# Design review: a minibinder against peptide methionine sulfoxide reductase MsrB

Target sequence: MTEKNKVIKSDDEWRNQLTPEQFKVTREKATEAPFSGKYYHNKDAGSYHCICCDAELFESDHKYDSGSGWPSFWQAASASIVDESTDVSHGMTRTEILCHQCGAHLGHVFPDGPKPTGLRYCVNSVSLDFKPKDKSTDSKA

Starting binder, 72 residues: DAERARIRALLKEAAAELRAVPEGDEEAAERVMKKYYKRLIDEFGYDYAELRPPPFEGVKKNGRYEIPVNLQ

The site on MsrB consisted mostly of loops, including the stretches from Thr31 to Phe35 and Asp65 to Trp70, beside strands bearing residues such as Arg120. The starting binder approached it with its second and third helices, a loop and two short strands. No binder described here was made or assayed; all structures and binding effects are predictions.

Each candidate was built from and compared with the parent sequence, the best design up to that point. All replacements were in the binder.

## 1. Tyr37→Arg/Leu51→Lys

Predicted binding after Tyr37→Arg/Leu51→Lys deteriorated. In the parent, Tyr37 on helix 2 lay against the target's Pro34 and Phe35, and Leu51 on helix 3 touched the target's Ala30. The candidate could not be placed reliably. Charged side chains probably suited these nonpolar partners poorly, although neither replacement could be blamed individually.

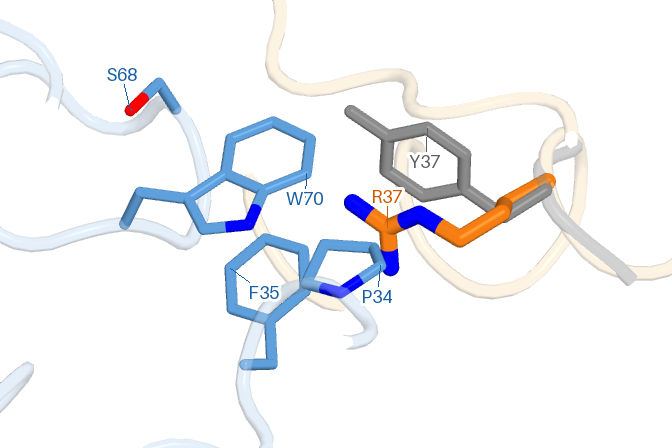
Tyr37→Arg, overlaid on the parent pose near target Pro34, Phe35, Ser68 and Trp70, with the old side chain gray, the new one orange and target residues blue. Throughout, dashed lines are the polar contacts of just the one model drawn; some don't hold up in repeat predictions, and the text doesn't count them.

## 2. Tyr48→Asp

The Tyr48→Asp variant showed poorer predicted binding. The tyrosine, on helix 3, had covered the target's Thr31, Ala33, Pro34 and Trp70, and no dependable pose emerged without it. A short carboxylate presumably could not stand in for a broad ring on this largely nonpolar patch.

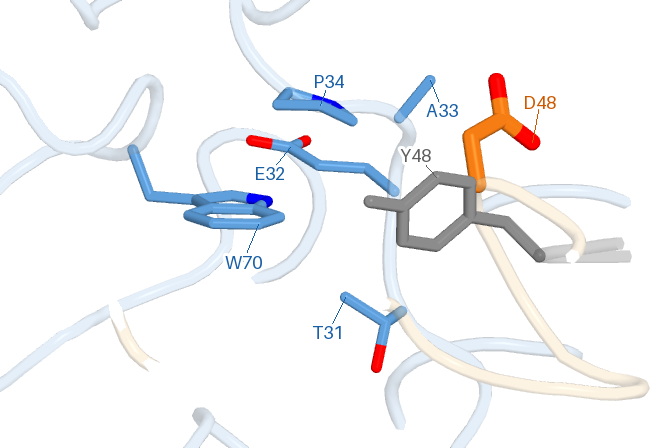
Tyr48→Asp, overlaid on the parent pose near target Thr31, Ala33, Pro34 and Trp70.

## 3. Glu30→Arg

The modelled interaction of the Glu30→Arg variant lost strength against the parent. Glu30, on helix 2, had rested against the target's Phe35; with arginine, the binder's position became uncertain. Either the added length or the reversed charge may have been responsible.

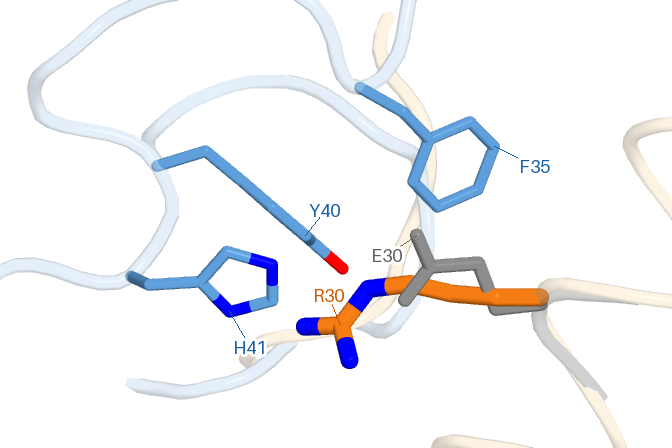
Glu30→Arg, overlaid on the parent pose near target Phe35, Tyr40 and His41.

## 4. Lys34→Glu

Computed binding after Lys34→Glu worsened. Lys34, a helical turn further on, had also leaned on the target's Phe35, and the candidate settled into no convincing pose. Lysine's long hydrocarbon stem may have suited the ring better than a shorter, acidic side chain.

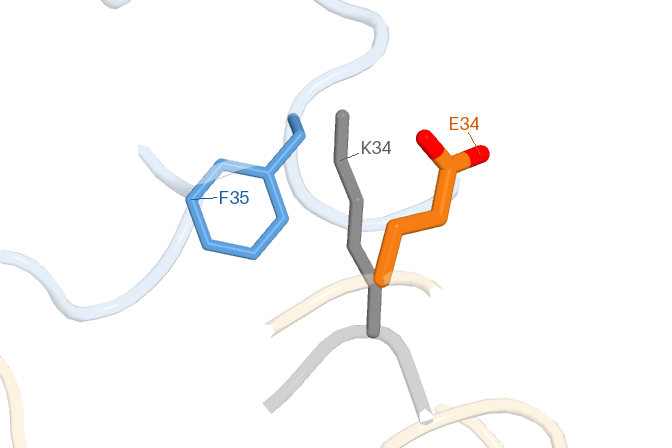
Lys34→Glu beside target Phe35.

## 5. Tyr37→Lys/Leu51→Asp

The Tyr37→Lys/Leu51→Asp variant was predicted to bind less well. Charges again took the place of side chains that had met the target's Pro34, Phe35 and Ala30, and the complex was again poorly defined. Losing nonpolar packing was a plausible cost, but the pairing hid each position's share.

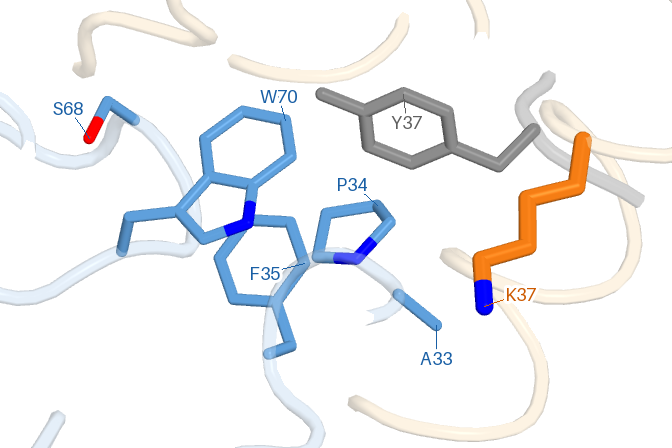
Tyr37→Lys near target Ala33, Pro34, Phe35, Ser68 and Trp70.

## 6. Met33→His

The Met33→His variant's computed interaction was weaker than the parent's. Met33 had been part of the helix 2 face around the target's Phe35, and histidine gave no trustworthy placement. A flexible, nonpolar methionine can mould itself to an aromatic ring, which the stiffer, more polar imidazole probably could not.

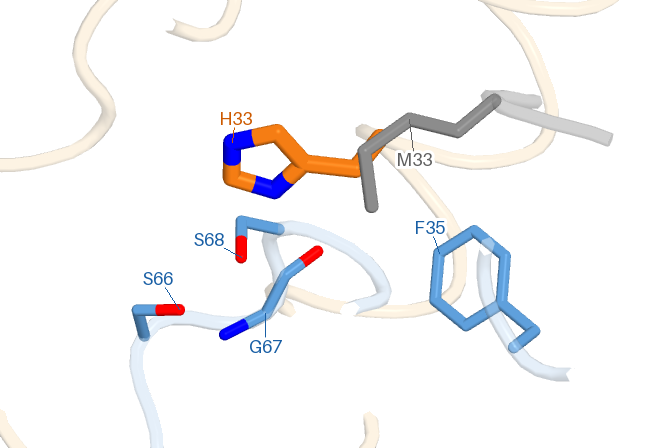
Met33→His near target Phe35, Ser66, Gly67 and Ser68.

## 7. Lys34→Met/Leu51→Phe

Modelled binding after Lys34→Met/Leu51→Phe declined. The original residues had touched the target's Phe35 and Ala30, respectively, and the new contacts could not be established. Both replacements were nonpolar, so hydrophobicity alone appeared insufficient; shape or the lysine's charge may also have mattered.

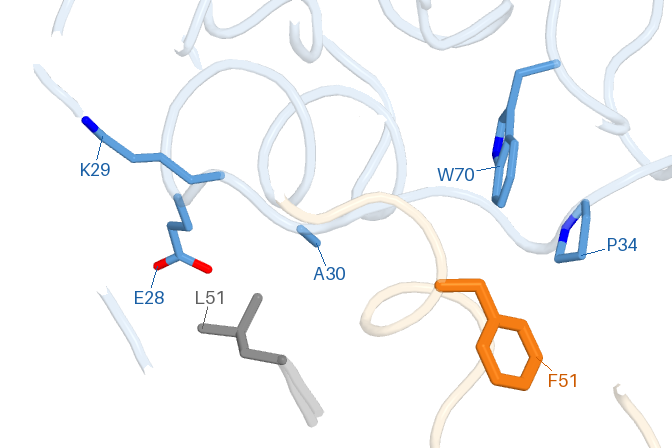
Leu51→Phe, overlaid on the parent pose near target Lys29, Ala30, Pro34 and Trp70.

## 8. Tyr37→Glu

The Tyr37→Glu variant showed weaker computed binding. With the ring that had met the target's Pro34 and Phe35 gone, the pose was unreliable. This candidate isolated position 37 and, with the earlier arginine and lysine, suggested that neither sign of charge could substitute for aromatic packing.

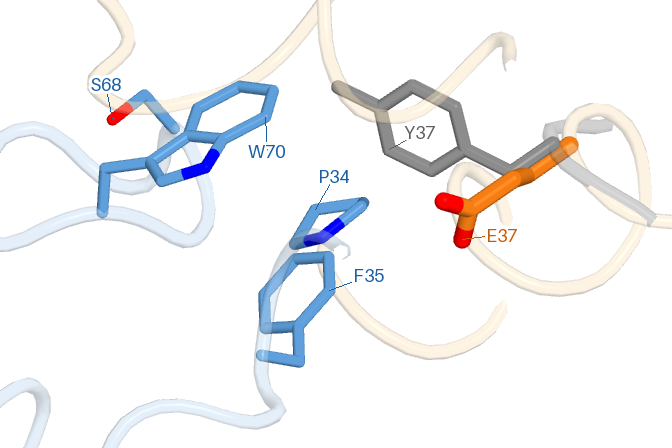
Tyr37→Glu, overlaid on the parent pose near target Pro34, Phe35, Ser68 and Trp70.

## 9. Arg52→Ser/Pro53→Ser

The predicted interaction of the Arg52→Ser/Pro53→Ser variant gained strength over the parent. Neither original residue, at the end of helix 3 and the start of the following loop, had engaged the target consistently. Now the binder shifted: Ser52 met the target's Trp70 and made a backbone hydrogen bond to its Arg120, while Ser53 hydrogen-bonded to its Arg94 and lay against its Phe110.

The backbone of binder Ala49 also bonded to target Arg94, and binder Glu50 reached target His90 and Met92. In exchange, binder Tyr48 left target Trp70 and binder Leu51 left target Ala30. Shedding a bulky cation near the target's arginines, freeing the backbone from proline, or both may have allowed the closer fit. This candidate became the parent sequence.

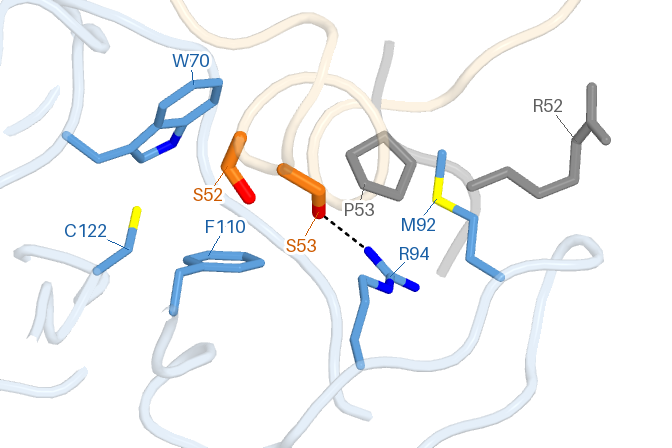
Arg52→Ser/Pro53→Ser, with the old binder overlaid on the new pose, near target Trp70, Met92, Arg94, Phe110 and Cys122.

## 10. Phe56→Tyr

Predicted binding after Phe56→Tyr deteriorated. Neither ring made a lasting target contact from this loop position. The neighbouring Glu57 lost its packing against the target's Ser68 and Arg120, though it also moved away from the like-charged target Asp112. The added hydroxyl may have acted indirectly by disturbing the loop.

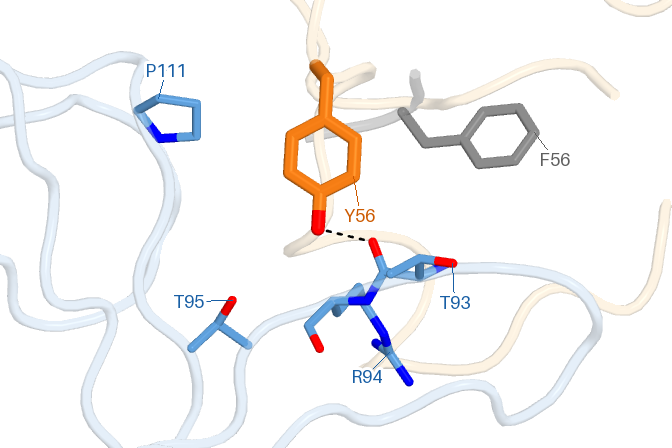
Phe56→Tyr, with the old binder overlaid on the new pose, near target Thr93, Arg94, Thr95 and Pro111.

## 11. Asn62→Asp

The Asn62→Asp variant showed better predicted binding. This loop position had no stable target contact before or after. Binder Glu57 no longer sat close to the target's Asp112, possibly easing repulsion, but its packing on target Arg120 and Ser52's backbone bond to that arginine both disappeared. The contacts did not clearly explain the gain. Asp62 joined the two serines in the parent sequence.

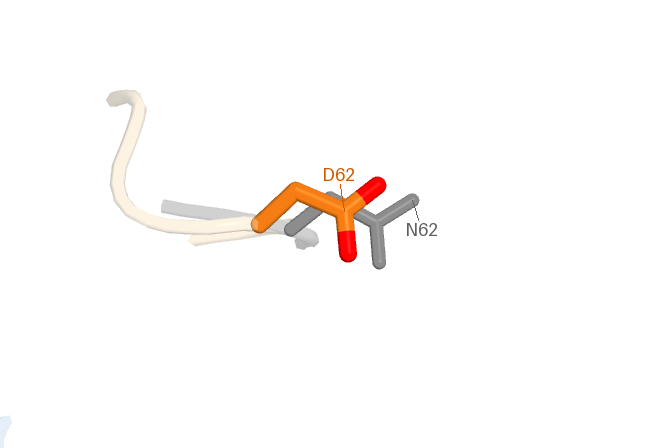
Asn62→Asp, with no target residue near enough to be drawn.

## 12. Tyr65→Lys

The modelled interaction of the Tyr65→Lys variant lost strength against the parent. On strand 2, the tyrosine had lain against the target's Phe35 and Gly67 and hydrogen-bonded to its Tyr40; lysine kept none of this. The binder moved, and although its Tyr37 gained packing on target Ser68, its Glu57 and Gly58 lost their hold on that serine, and the Glu57 salt bridge to target Arg120 broke. The ring had probably helped to position this whole segment.

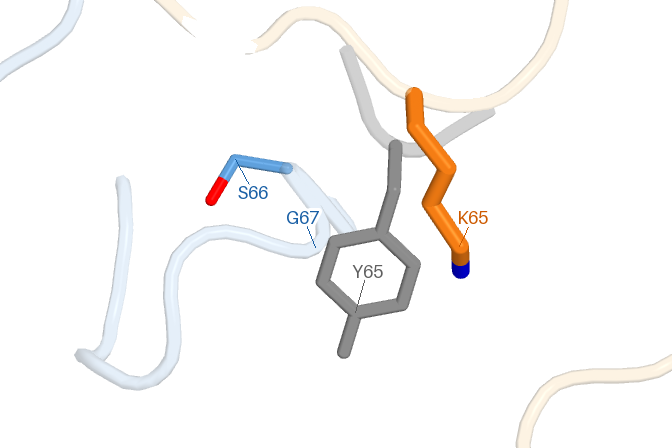
Tyr65→Lys, with the old binder overlaid on the new pose, near target Ser66 and Gly67.

## 13. Leu51→Met

Computed binding after Leu51→Met deteriorated sharply. Leucine and methionine both only grazed the target's Trp70, so the local contact did not account for the drop. Further away, binder Tyr65 lost target Phe35 and Tyr40, binder Lys60 lost its packing on target Gly67, and binder Glu57 again approached target Asp112. Leucine's branched shape may have supported the binder's own structure.

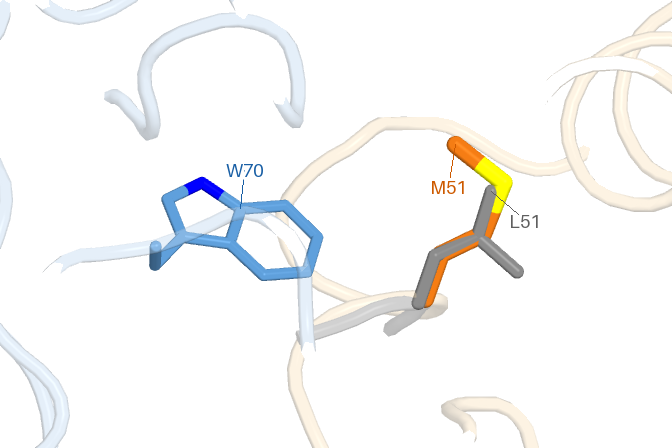
Leu51→Met beside target Trp70.

## 14. Ser52→Ala

The Ser52→Ala variant showed essentially unchanged predicted binding. Alanine kept the contact with the target's Trp70, and the backbone hydrogen bond to its Arg120 reappeared. The hydroxyl therefore seemed dispensable, with small size the likelier requirement. The parent retained Ser52.

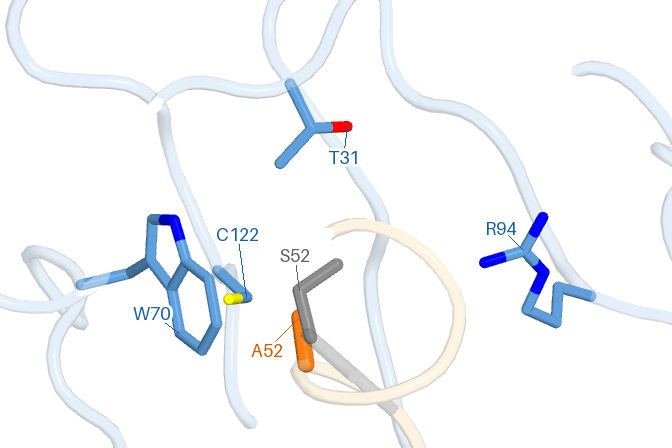
Ser52→Ala near target Thr31, Trp70, Arg94 and Cys122.

## 15. Val59→Ser/Lys60→Ser

The Val59→Ser/Lys60→Ser variant's computed interaction was much weaker than the parent's. On strand 1, Val59 had only brushed the target's Ser66 and Gly67. Lys60 had run along target Asp65 to Gly67, forming a salt bridge with Asp65 and a backbone-to-backbone hydrogen bond with Ser66.

Neither serine held the target, the binder shifted, and its Glu57 and Gly58 lost their links to target Ser68 and Arg120. Losing the charge pair and losing valine's preference for strands could both have contributed.

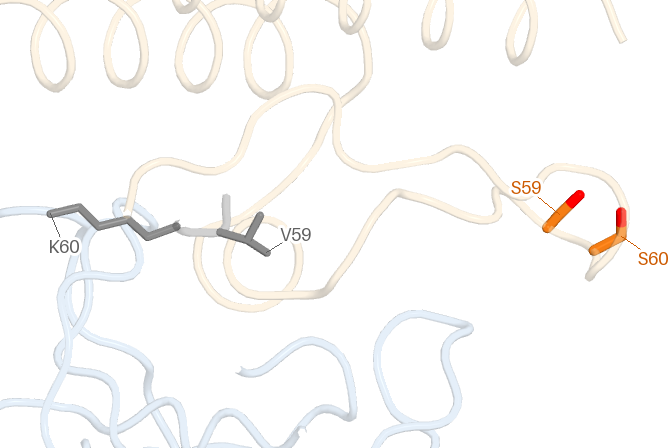
Val59→Ser/Lys60→Ser, with the old binder overlaid on the new pose and no target residue near enough to be drawn.

## 16. Leu51→Gln

Modelled binding after Leu51→Gln fell steeply. The leucine had only a marginal contact with the target's Trp70, yet glutamine left the complex without a reliable pose. Since nonpolar methionine had also fared badly, polarity was unlikely to be the whole cause, and a structural role for leucine remained plausible.

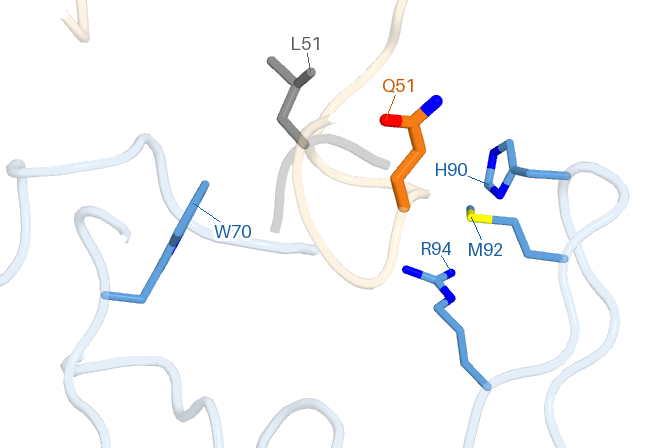
Leu51→Gln, overlaid on the parent pose near target Trp70, His90, Met92 and Arg94.

## 17. Tyr65→Arg

The Tyr65→Arg variant showed much poorer predicted binding. Arginine still touched the target's Gly67 but reproduced neither the packing on its Phe35 nor the hydrogen bond to its Tyr40. Binder Glu57 and Gly58 let go of target Ser68, and binder Lys60 stopped packing against target Asp65. As with lysine, a flexible cation seemed unable to brace this region as the phenol ring had.

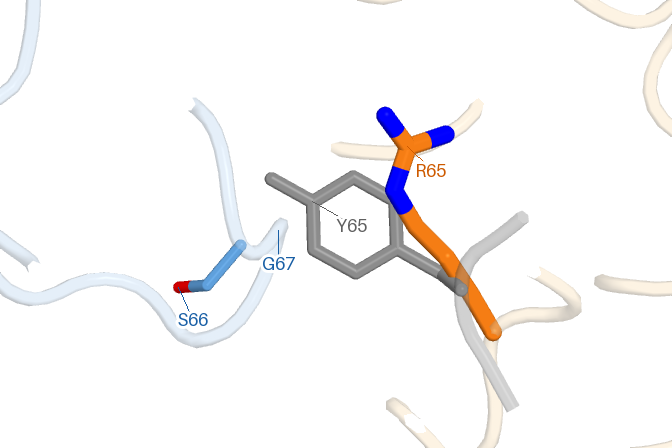
Tyr65→Arg, with the old binder overlaid on the new pose, near target Ser66 and Gly67.

## 18. Tyr37→Val/Asp47→Lys

The predicted interaction of the Tyr37→Val/Asp47→Lys variant lost a great deal of strength. In the parent, Tyr37 spanned the target's Pro34, Phe35 and Trp70 and hydrogen-bonded to the backbone of its Ser68; valine reached only Pro34. The loop residue Asp47 had hydrogen-bonded to target His90, which lysine merely skimmed. Binder Lys60 also lost its packing on target Gly67. Valine was probably too short, but either replacement could have driven the decline.

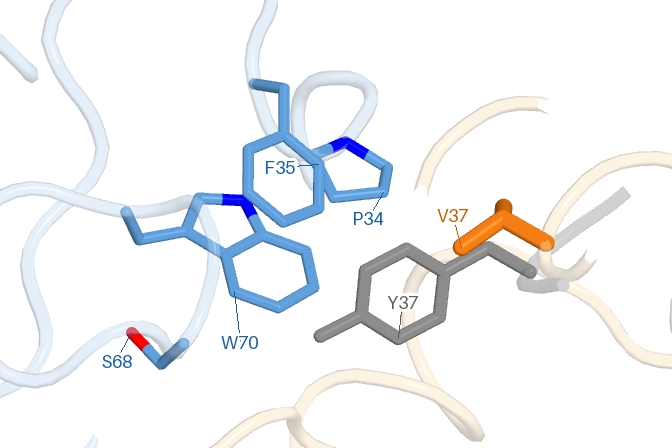
Tyr37→Val near target Pro34, Phe35, Ser68 and Trp70.

## 19. Glu57→Gln

Predicted binding after Glu57→Gln improved greatly. The loop glutamate had touched the target's Ser68 and formed a salt bridge with its Arg120. Glutamine gave up the bridge but packed against both residues and hydrogen-bonded to target Asp112. Binder Tyr37 gained packing on target Ser68, and Ser52 recovered its backbone bond to target Arg120.

A neutral amide can donate a hydrogen bond to an aspartate that a carboxylate would repel, which probably outweighed the lost charge pair. This replacement was kept.

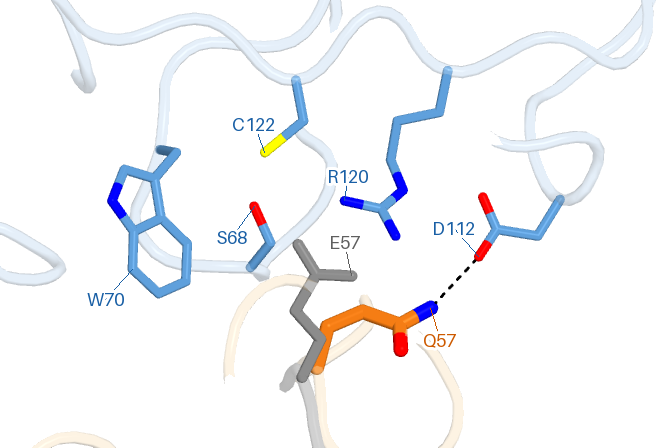
Glu57→Gln near target Ser68, Trp70, Asp112, Arg120 and Cys122.

## The resulting design

The best design carried Arg52→Ser/Pro53→Ser/Glu57→Gln/Asn62→Asp. It was predicted to bind far better than the starting binder, with a confidently modelled interface.

Final sequence: DAERARIRALLKEAAAELRAVPEGDEEAAERVMKKYYKRLIDEFGYDYAELSSPPFQGVKKDGRYEIPVNLQ

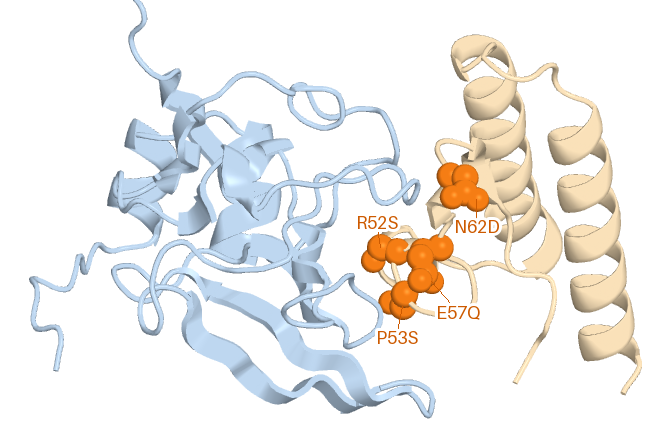
The final complex, with the target pale blue, the binder pale orange and side chains that differ from the start as orange spheres.

## What MsrB wants from a binder

The predictions favored close packing around the target's Pro34 and Phe35. Binder Tyr37, Tyr48 and Tyr65 supplied broad rings, with Tyr37 also hydrogen-bonding to the backbone of target Ser68 and Tyr65 to target Tyr40. Binder Glu30, Met33 and Lys34 completed the cover over Phe35, and Glu30 bonded to target His41.

Along the target's Asp65 to Ser68 loop, the favored designs paired backbones through binder Gly58 and Lys60, with the lysine's charge meeting Asp65. At binder position 57, between target Asp112 and Arg120, a neutral amide was strongly preferred to an acid. Serine or alanine served at binder position 52 against target Trp70, followed by Ser53 and Pro54 against target Phe110. Binder Asp62 was favored for reasons the contacts left open.

The predictions argued against charged replacements for the three tyrosines, a hydroxyl on binder Phe56, and serines together at positions 59 and 60. They also argued against replacing binder Leu51, which hardly touched the target in the later designs yet tolerated none of the alternatives tried.